Designing a minibinder against the loops of a blue copper domain

The surface covered by this binder was a cluster of loops on a blue (type 1) copper domain-containing protein from Actinomycetota. It mixed small polar residues and exposed backbone with hydrophobic side chains and a few charges. The binder was a helical miniprotein of 65 residues. All structures and outcomes here came from modelling, and none was checked by experiment.

Target sequence: MQRSTKVTLAAVLFSSVLAACGGSSASESVVIPDTVGLEVHAVSGLKFDASSHTATAGDIEVAYVNEDSIRHTLVVVEGDTKVGSFELKVNKSGDVDLGTINLPAGNYVLLCTVPGHQNMKADLTVK

Starting binder: SGFFKEIFKDLSVKKLEEVYQEVYQVMEMVKAEGTEDSKKEAAFYFQMLEEIEELIEEKMAEEAQ

Predicted complex (target, then binder):
Amino acid sequence: MQRSTKVTLAAVLFSSVLAACGGSSASESVVIPDTVGLEVHAVSGLKFDASSHTATAGDIEVAYVNEDSIRHTLVVVEGDTKVGSFELKVNKSGDVDLGTINLPAGNYVLLCTVPGHQNMKADLTVK
Amino acid sequence: SGFFKEIFKDLSVKKLEEVYQEVYQVMEMVKAEGTEDSKKEAAFYFQMLEEIEELIEEKMAEEAQ
């Protein structure tokens, strides 16, 4: 009974399928649109998921994901000035907020504005 | 006004920010114990964090006058 070549190919494809299935069913993760150009997570310890992020200049769709148990916000600052009225808010674990900000190329800071979270920041490089 | 706000009402914004960080760390350690008693204790600290947030906002508004 033969069919052995197809069996080998199926095993390889199964490995790939398992990785894809794992990604789709783990859902404390949220549905993040393909149009998102910057994804930021608030994590335990009053901090973001990375100390630096990057994005492409222009209209940037931002996804903000709460992995922490308390509320967090996200704003963008250039120098000492908050950029526009942009603010994302998440209140409980698993919350997602989405928004769009237009940024020319430059260096910015991501901040949480919740009182007491004043050290919660990350660099944002826009190219 | 709340119970914790009265306790901390005379602290500066800078000191309140320091206390906030300490209370958050204690709350996180207590939550890690995972018992029913530790959950009640964590809720006590969570309430304290919320009242400190309000107090910081109130004091910053006063300082802006």

At the start, the binder's helix 2 presented E17, Q21 and Y20 to the target's G116 to Q118, and Y24, E28 and K31 to its S44 to L46 and D68 to I70. From helix 3, F46, E53, I56 and E57 met the target's I70, R71, V114 and P115. Each mutant was built on the best design so far and compared with it. Substitutions always refer to the binder.

1. Y20L+Y24W+I56F reduced predicted binding. Y20 had rested against the target's G116 and H117 and hydrogen bonded to H117. Y24 had lain over G45, L46 and I70, with hydrogen bonds to D68 and the G45 backbone, while I56 had touched P115. The mutant could not be placed reliably. Losing the tyrosine hydroxyls or adding bulk might have been responsible, but the effects could not be separated.

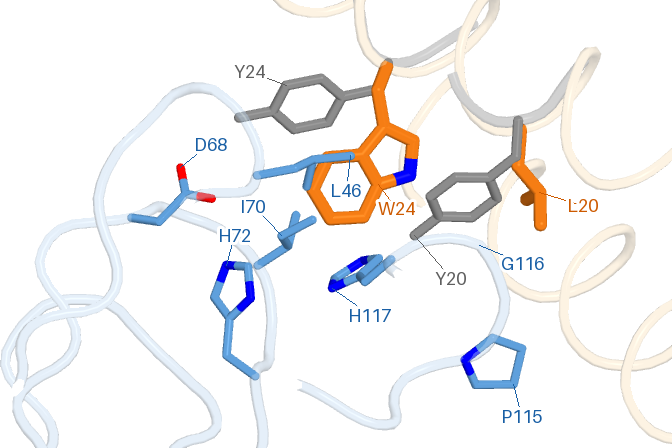
Y24W and Y20L laid onto the earlier pose near target L46, D68, I70 and H117, with old side chains gray, new ones orange and target residues blue. Throughout, dashed lines are the polar contacts of just the one model drawn; the discussion ignores those that don't recur across predictions.

2. Y24V alone also reduced predicted binding, and left the docking uncertain. Valine is short and nonpolar, so it probably could neither cover the target's L46 and I70 as the ring had nor replace the hydrogen bonds to G45 and D68.

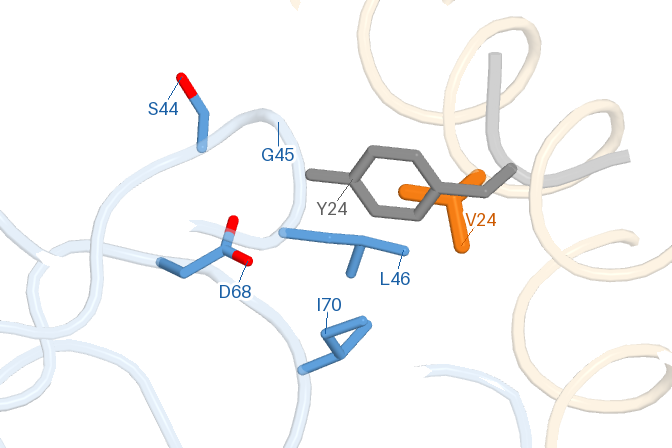
Y24V beside target G45, L46, D68 and I70.

3. With E53L, predicted binding was reduced. This helix 3 glutamate had formed a salt bridge with the target's R71 while leaning on V114. No dependable pose emerged for the mutant. Leucine could in principle suit V114, but it offers arginine no counter-charge, which suggested that the salt bridge mattered.

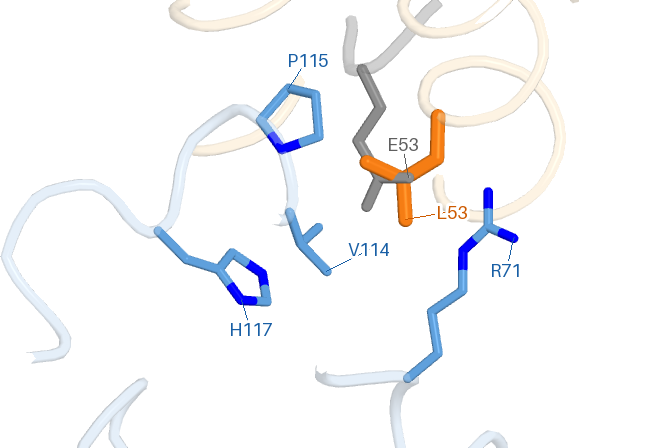
E53L with target R71, V114, P115 and H117.

4. I52L greatly improved predicted binding and became the best design so far. Neither side chain at this helix 3 position touched the target consistently. The binder shifted, E28 gained a hydrogen bond to the target's S69, and Q21 lost its bond to the G116 backbone. Leucine favors helices more than isoleucine does and may have altered the binder's internal packing, but the contacts did not explain so large a gain.

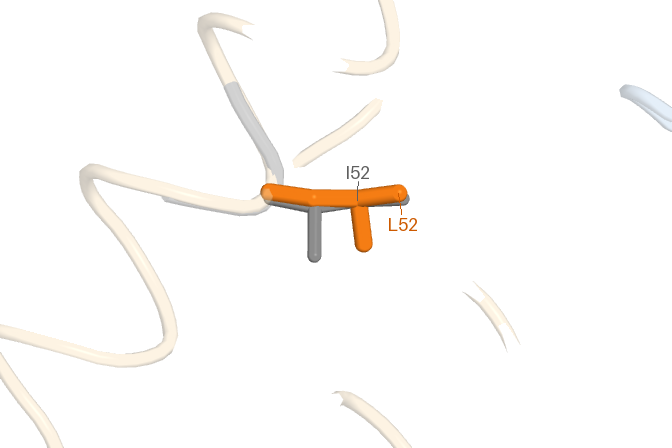
I52L, with the old binder laid onto the new pose and no target residue near enough to draw.

5. I56L left predicted binding essentially unchanged, so I56 was retained. Leucine sat against the target's P115 just as isoleucine had, and a shift in pose restored the hydrogen bond from the binder's Q21 to G116. The proline ring seemed equally well served by either aliphatic side chain.

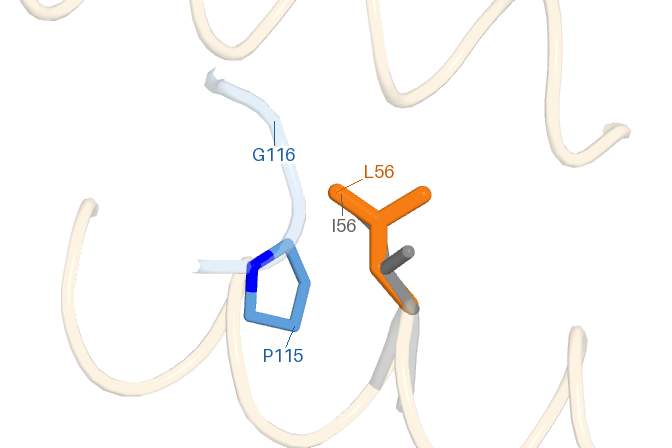
I56L next to target P115 and G116.

6. Predicted binding was also about the same with F44L, which was not kept. The binder's position 44, in helix 3, had no persistent target contact before or after. The pose moved and Q21 again reached the G116 backbone, a bond that once more brought no evident benefit.

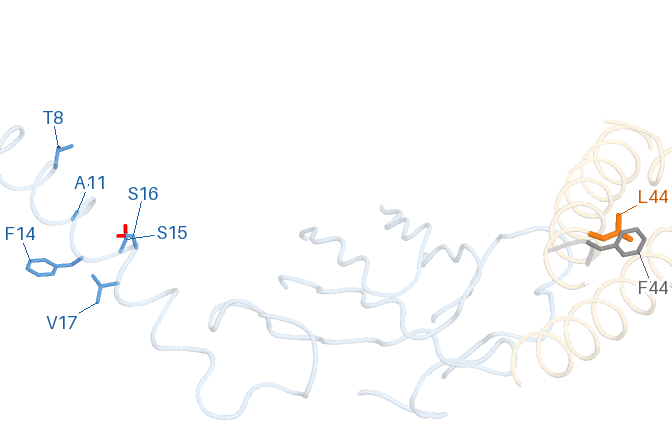
F44L with target T8, A11, F14 and S15 to V17.

7. K31L+Q47R sharply reduced predicted binding, and no trustworthy complex was obtained. K31 had hydrogen bonded to the target's S69, which a leucine side chain cannot do. Q47, in helix 3, had made no regular contact. Either the lost bond or the new arginine could have contributed.

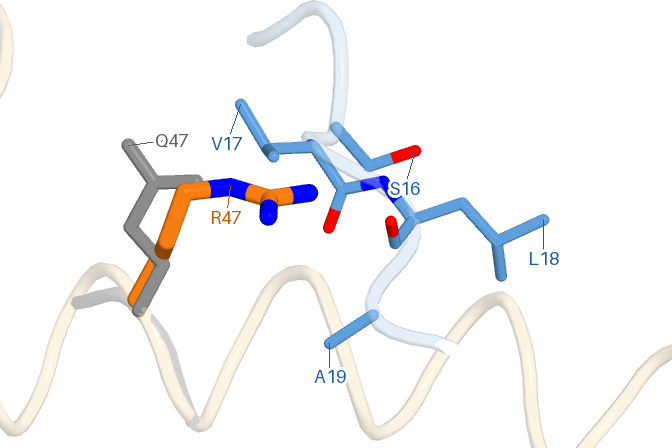
Q47R laid onto the earlier pose, near target S16 to A19.

8. E57R reduced predicted binding. The helix 3 glutamate had only grazed the target's P115 in the best design so far. Arginine made fuller contact with that proline, and the shifted pose recovered the Q21 bond to G116, but the new positive charge lay close to the target's R71. Repulsion probably outweighed the extra packing.

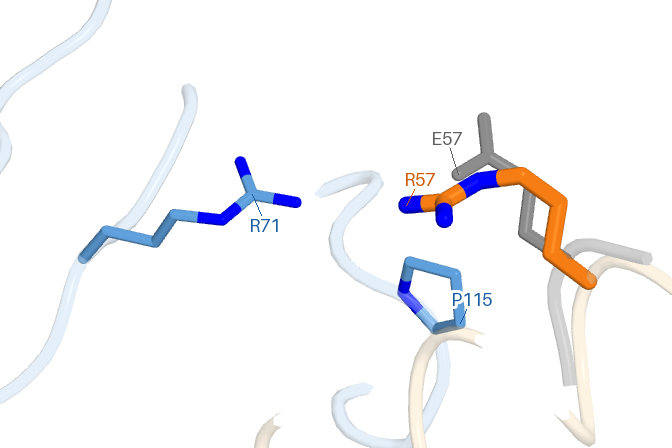
E57R alongside target R71 and P115.

9. Q47N reduced predicted binding too. Neither amide held a lasting contact with the target, although the pose changed, so the contacts offered no explanation. Asparagine is a poorer helix former than glutamine and might have unsettled helix 3.

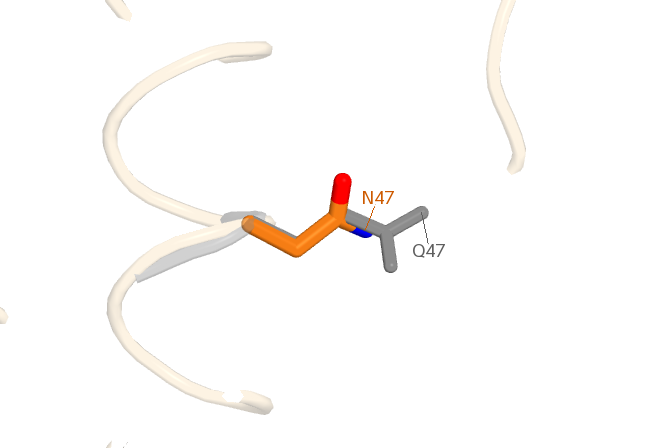
Q47N, with the old binder overlaid on the new pose and no target residue within drawing range.

10. Predicted binding was improved by E17Q, which was carried forward. The helix 2 glutamate had simply rested against the target's Q118. Glutamine kept that contact and added a hydrogen bond to it as the binder repositioned. A neutral amide can both donate and accept hydrogen bonds, which plausibly made it the better partner for another glutamine.

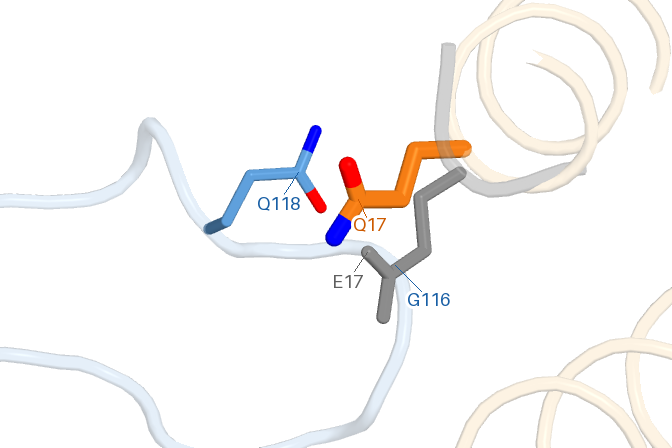
E17Q with target G116 and Q118.

11. Y24V+E28H+I56M greatly reduced predicted binding. In the altered pose, V24 touched only the target's L46, giving up the tyrosine's contacts with G45, D68 and I70. H28 leaned on S44, removing an acid from beside D68 but losing the hydrogen bonds to S44 and S69. M56 reached G116 as well as P115. Y24V was a likely contributor, given mutant 2, though the others may have shared the cost.

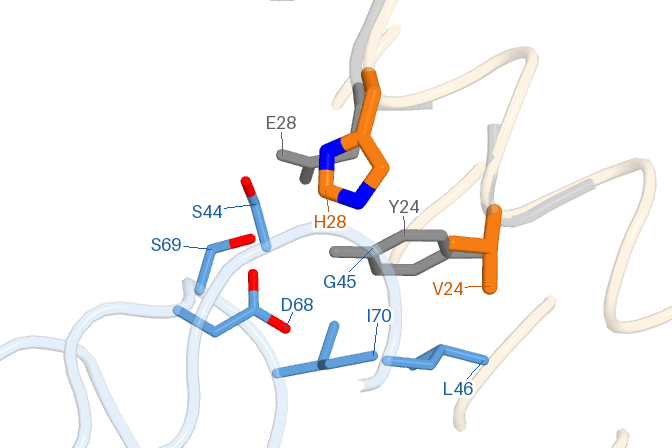
Y24V and E28H facing target S44 to L46 and D68 to I70.

12. M27H+Y45F improved predicted binding, and both substitutions entered the best design so far. H27, in helix 2, brushed the target's S69 and I70 as lightly as methionine had. The binder's position 45, in helix 3, had no stable contact with either ring. The contacts did not account for the gain, and neither substitution could be credited alone.

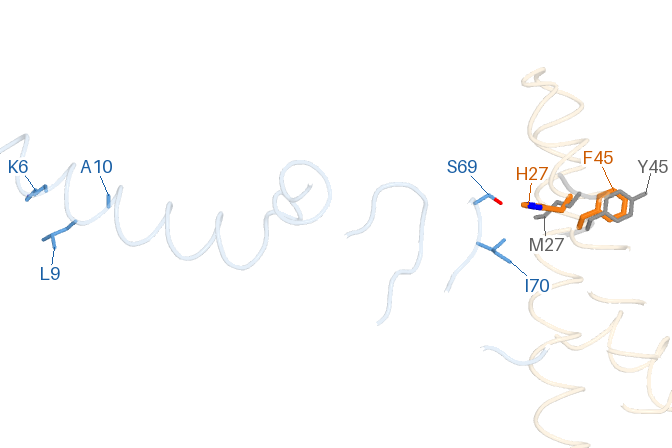
M27H and Y45F with target K6, L9, A10, S69 and I70.

13. For Y24K, predicted binding was greatly reduced and the binder's placement became unreliable. Lysine might in principle have paired with the target's D68, but tyrosine had already hydrogen bonded to that aspartate and to G45 while covering L46 and I70. A flexible, charged chain was apparently a poor replacement for a flat ring with a polar tip.

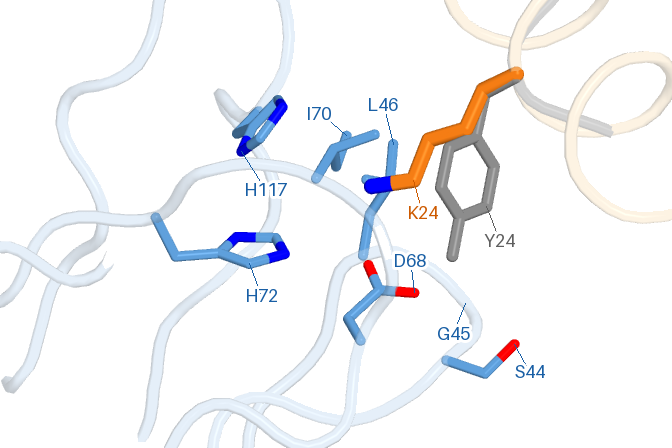
Y24K laid onto the earlier pose among target G45, L46, D68 and I70.

14. K31N+I56Y+E57D reduced predicted binding by a wide margin. By then K31 lay against the target's S69 without a hydrogen bond, and I56 and E57 both touched P115. The mutant gave no convincing pose. The shorter residues might have fallen out of reach, or tyrosine might have crowded the proline, but no cause was isolated.

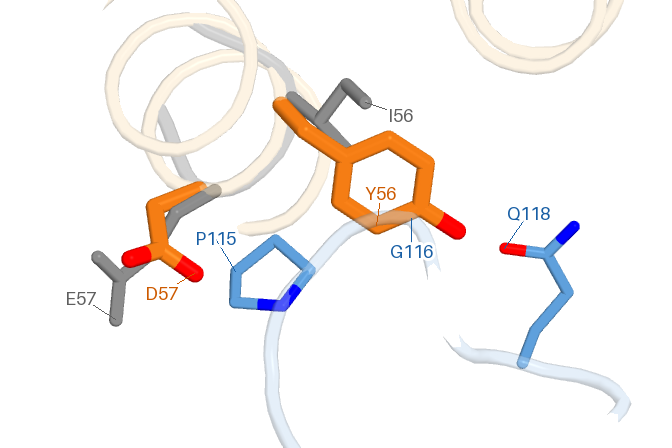
I56Y and E57D placed on the earlier pose near target P115, G116 and Q118.

15. Y20F+E28Q+E57L caused a large reduction in predicted binding, again with uncertain docking. Y20 had covered the target's L46, G116 and H117, and phenylalanine lacked the hydroxyl for its hydrogen bond to H117. E28Q neutralized an acid that had bonded to S69 near D68, and E57L made a P115 contact residue nonpolar. The missing hydroxyl was a plausible cause, though it was not tested alone.

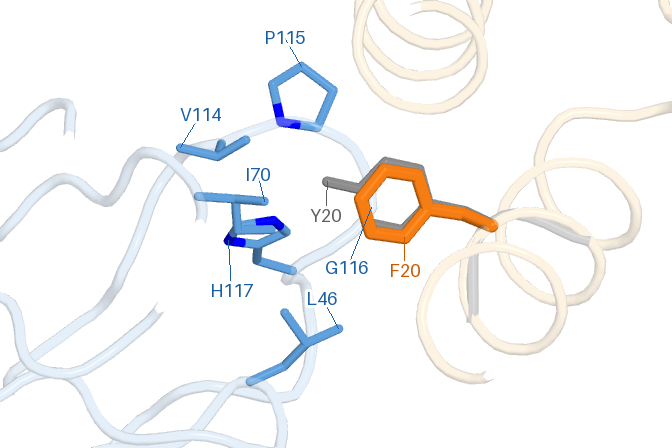
Y20F superimposed on the earlier pose beside target L46, G116 and H117.

16. With H27T, predicted binding was reduced. The histidine's light touch on the target's S69 and I70 disappeared, and the pose shifted. Threonine is shorter and less comfortable in a helix, so reach or helix stability may have made the difference.

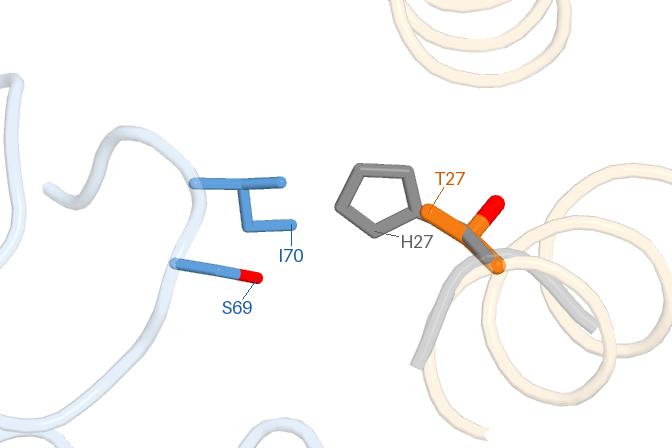
H27T near target S69 and I70.

17. E28R+K31L+F46H improved predicted binding, and all were carried forward. E28 had hydrogen bonded to the target's S69 but sat near the like-charged D68. R28 formed a salt bridge with D68 and hydrogen bonded to S44 and S69. L31 only skimmed S69, where lysine had packed, while H46 kept the phenylalanine's contact with I70. The binder's H27 also gained a hydrogen bond to S69. Turning repulsion into attraction was the likeliest explanation, although R28 was never tried alone. K31L had also been part of mutant 7, so it was evidently tolerable in at least some contexts.

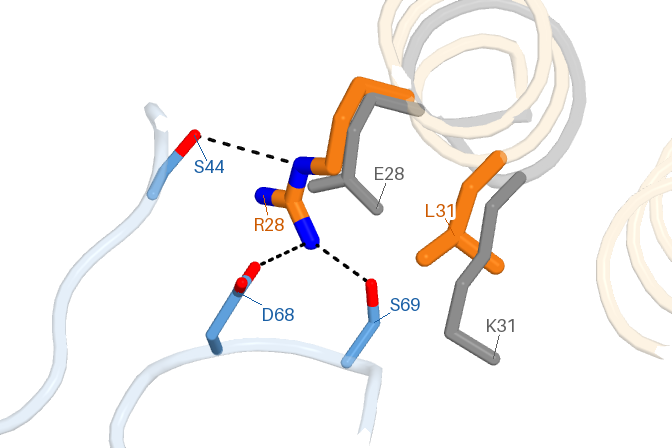
E28R and K31L with target S44, D68 and S69.

18. Y20H strongly reduced predicted binding. Histidine kept contact with the target's G116 but lost L46 and H117, including the hydrogen bond. Elsewhere, the binder's Y24 gained a hydrogen bond to the L46 backbone and E53 gained one to H117, while R28 lost its salt bridge with D68. The smaller ring seemed unable to span the two loops, and the new bonds did not compensate.

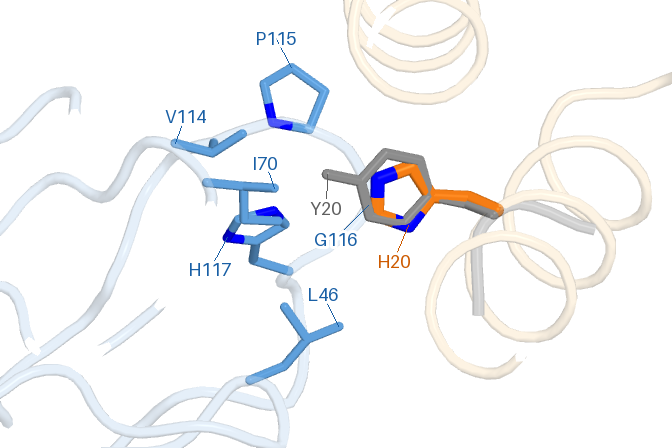
Y20H amid target L46, P115, G116 and H117.

19. Predicted binding was greatly reduced by Y24R+L31T+L49F, which yielded no reliable pose. L31 had made only marginal contact with the target's S69, as had L49, in helix 3, with I70. Y24 had been far more engaged, across G45, L46, D68 and I70. Its replacement was the main suspect in light of Y24K, though the other substitutions could not be excluded.

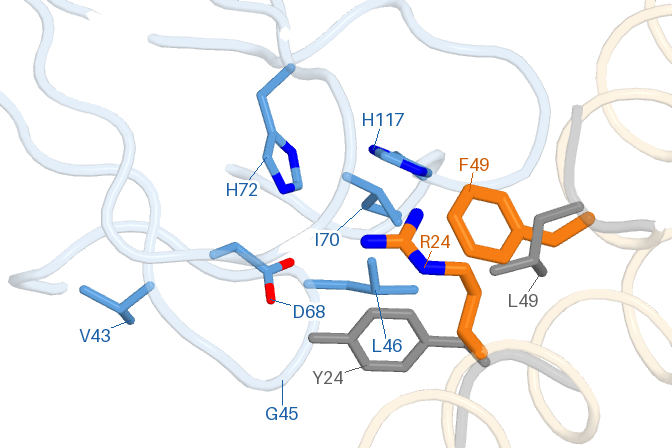
Y24R and L49F laid onto the earlier pose near target G45, L46, D68 and I70.

The best design overall was mutant 17, carrying E17Q+M27H+E28R+Y45F+K31L+F46H+I52L. Its predicted binding was greatly improved over the start, and its interface was modelled with confidence.

Final binder: SGFFKEIFKDLSVKKLQEVYQEVYQVHRMVLAEGTEDSKKEAAFFHQMLEELEELIEEKMAEEAQ

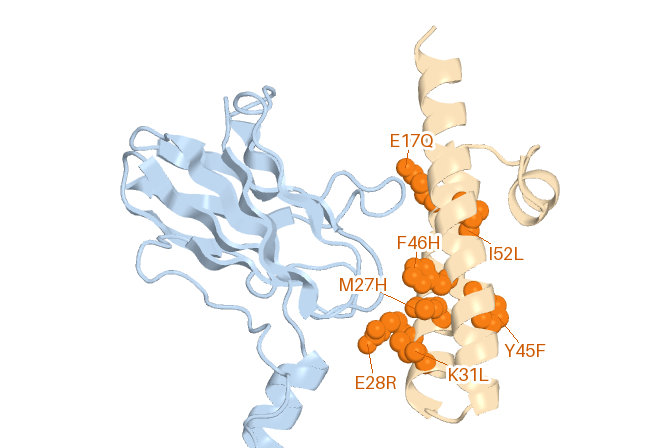
The final complex, with the target pale blue, the binder pale orange and side chains that differ from the start as orange spheres.

For this target, the predictions favored tyrosines at binder positions 20 and 24, each combining ring packing with hydrogen bonding. Y20 spanned the target's L46, G116 and H117, while Y24 covered L46 and I70 and bonded to G45 and D68. Around them, the models favored complementary charges: E53 against the target's R71 and, with less direct evidence, R28 against D68. They also favored glutamine at 17 beside Q118, although its hydrogen bond did not persist in the final model, and histidine over threonine at 27 beside S69. The target's P115 accepted isoleucine or leucine at 56, and its I70 was met by phenylalanine or histidine at 46. Away from direct contact, leucine at 52 gave the largest predicted gain.

The predictions argued against replacing either tyrosine, losing the acid at 53, putting a positive charge at 57 near the target's R71, or shortening Q47 to asparagine.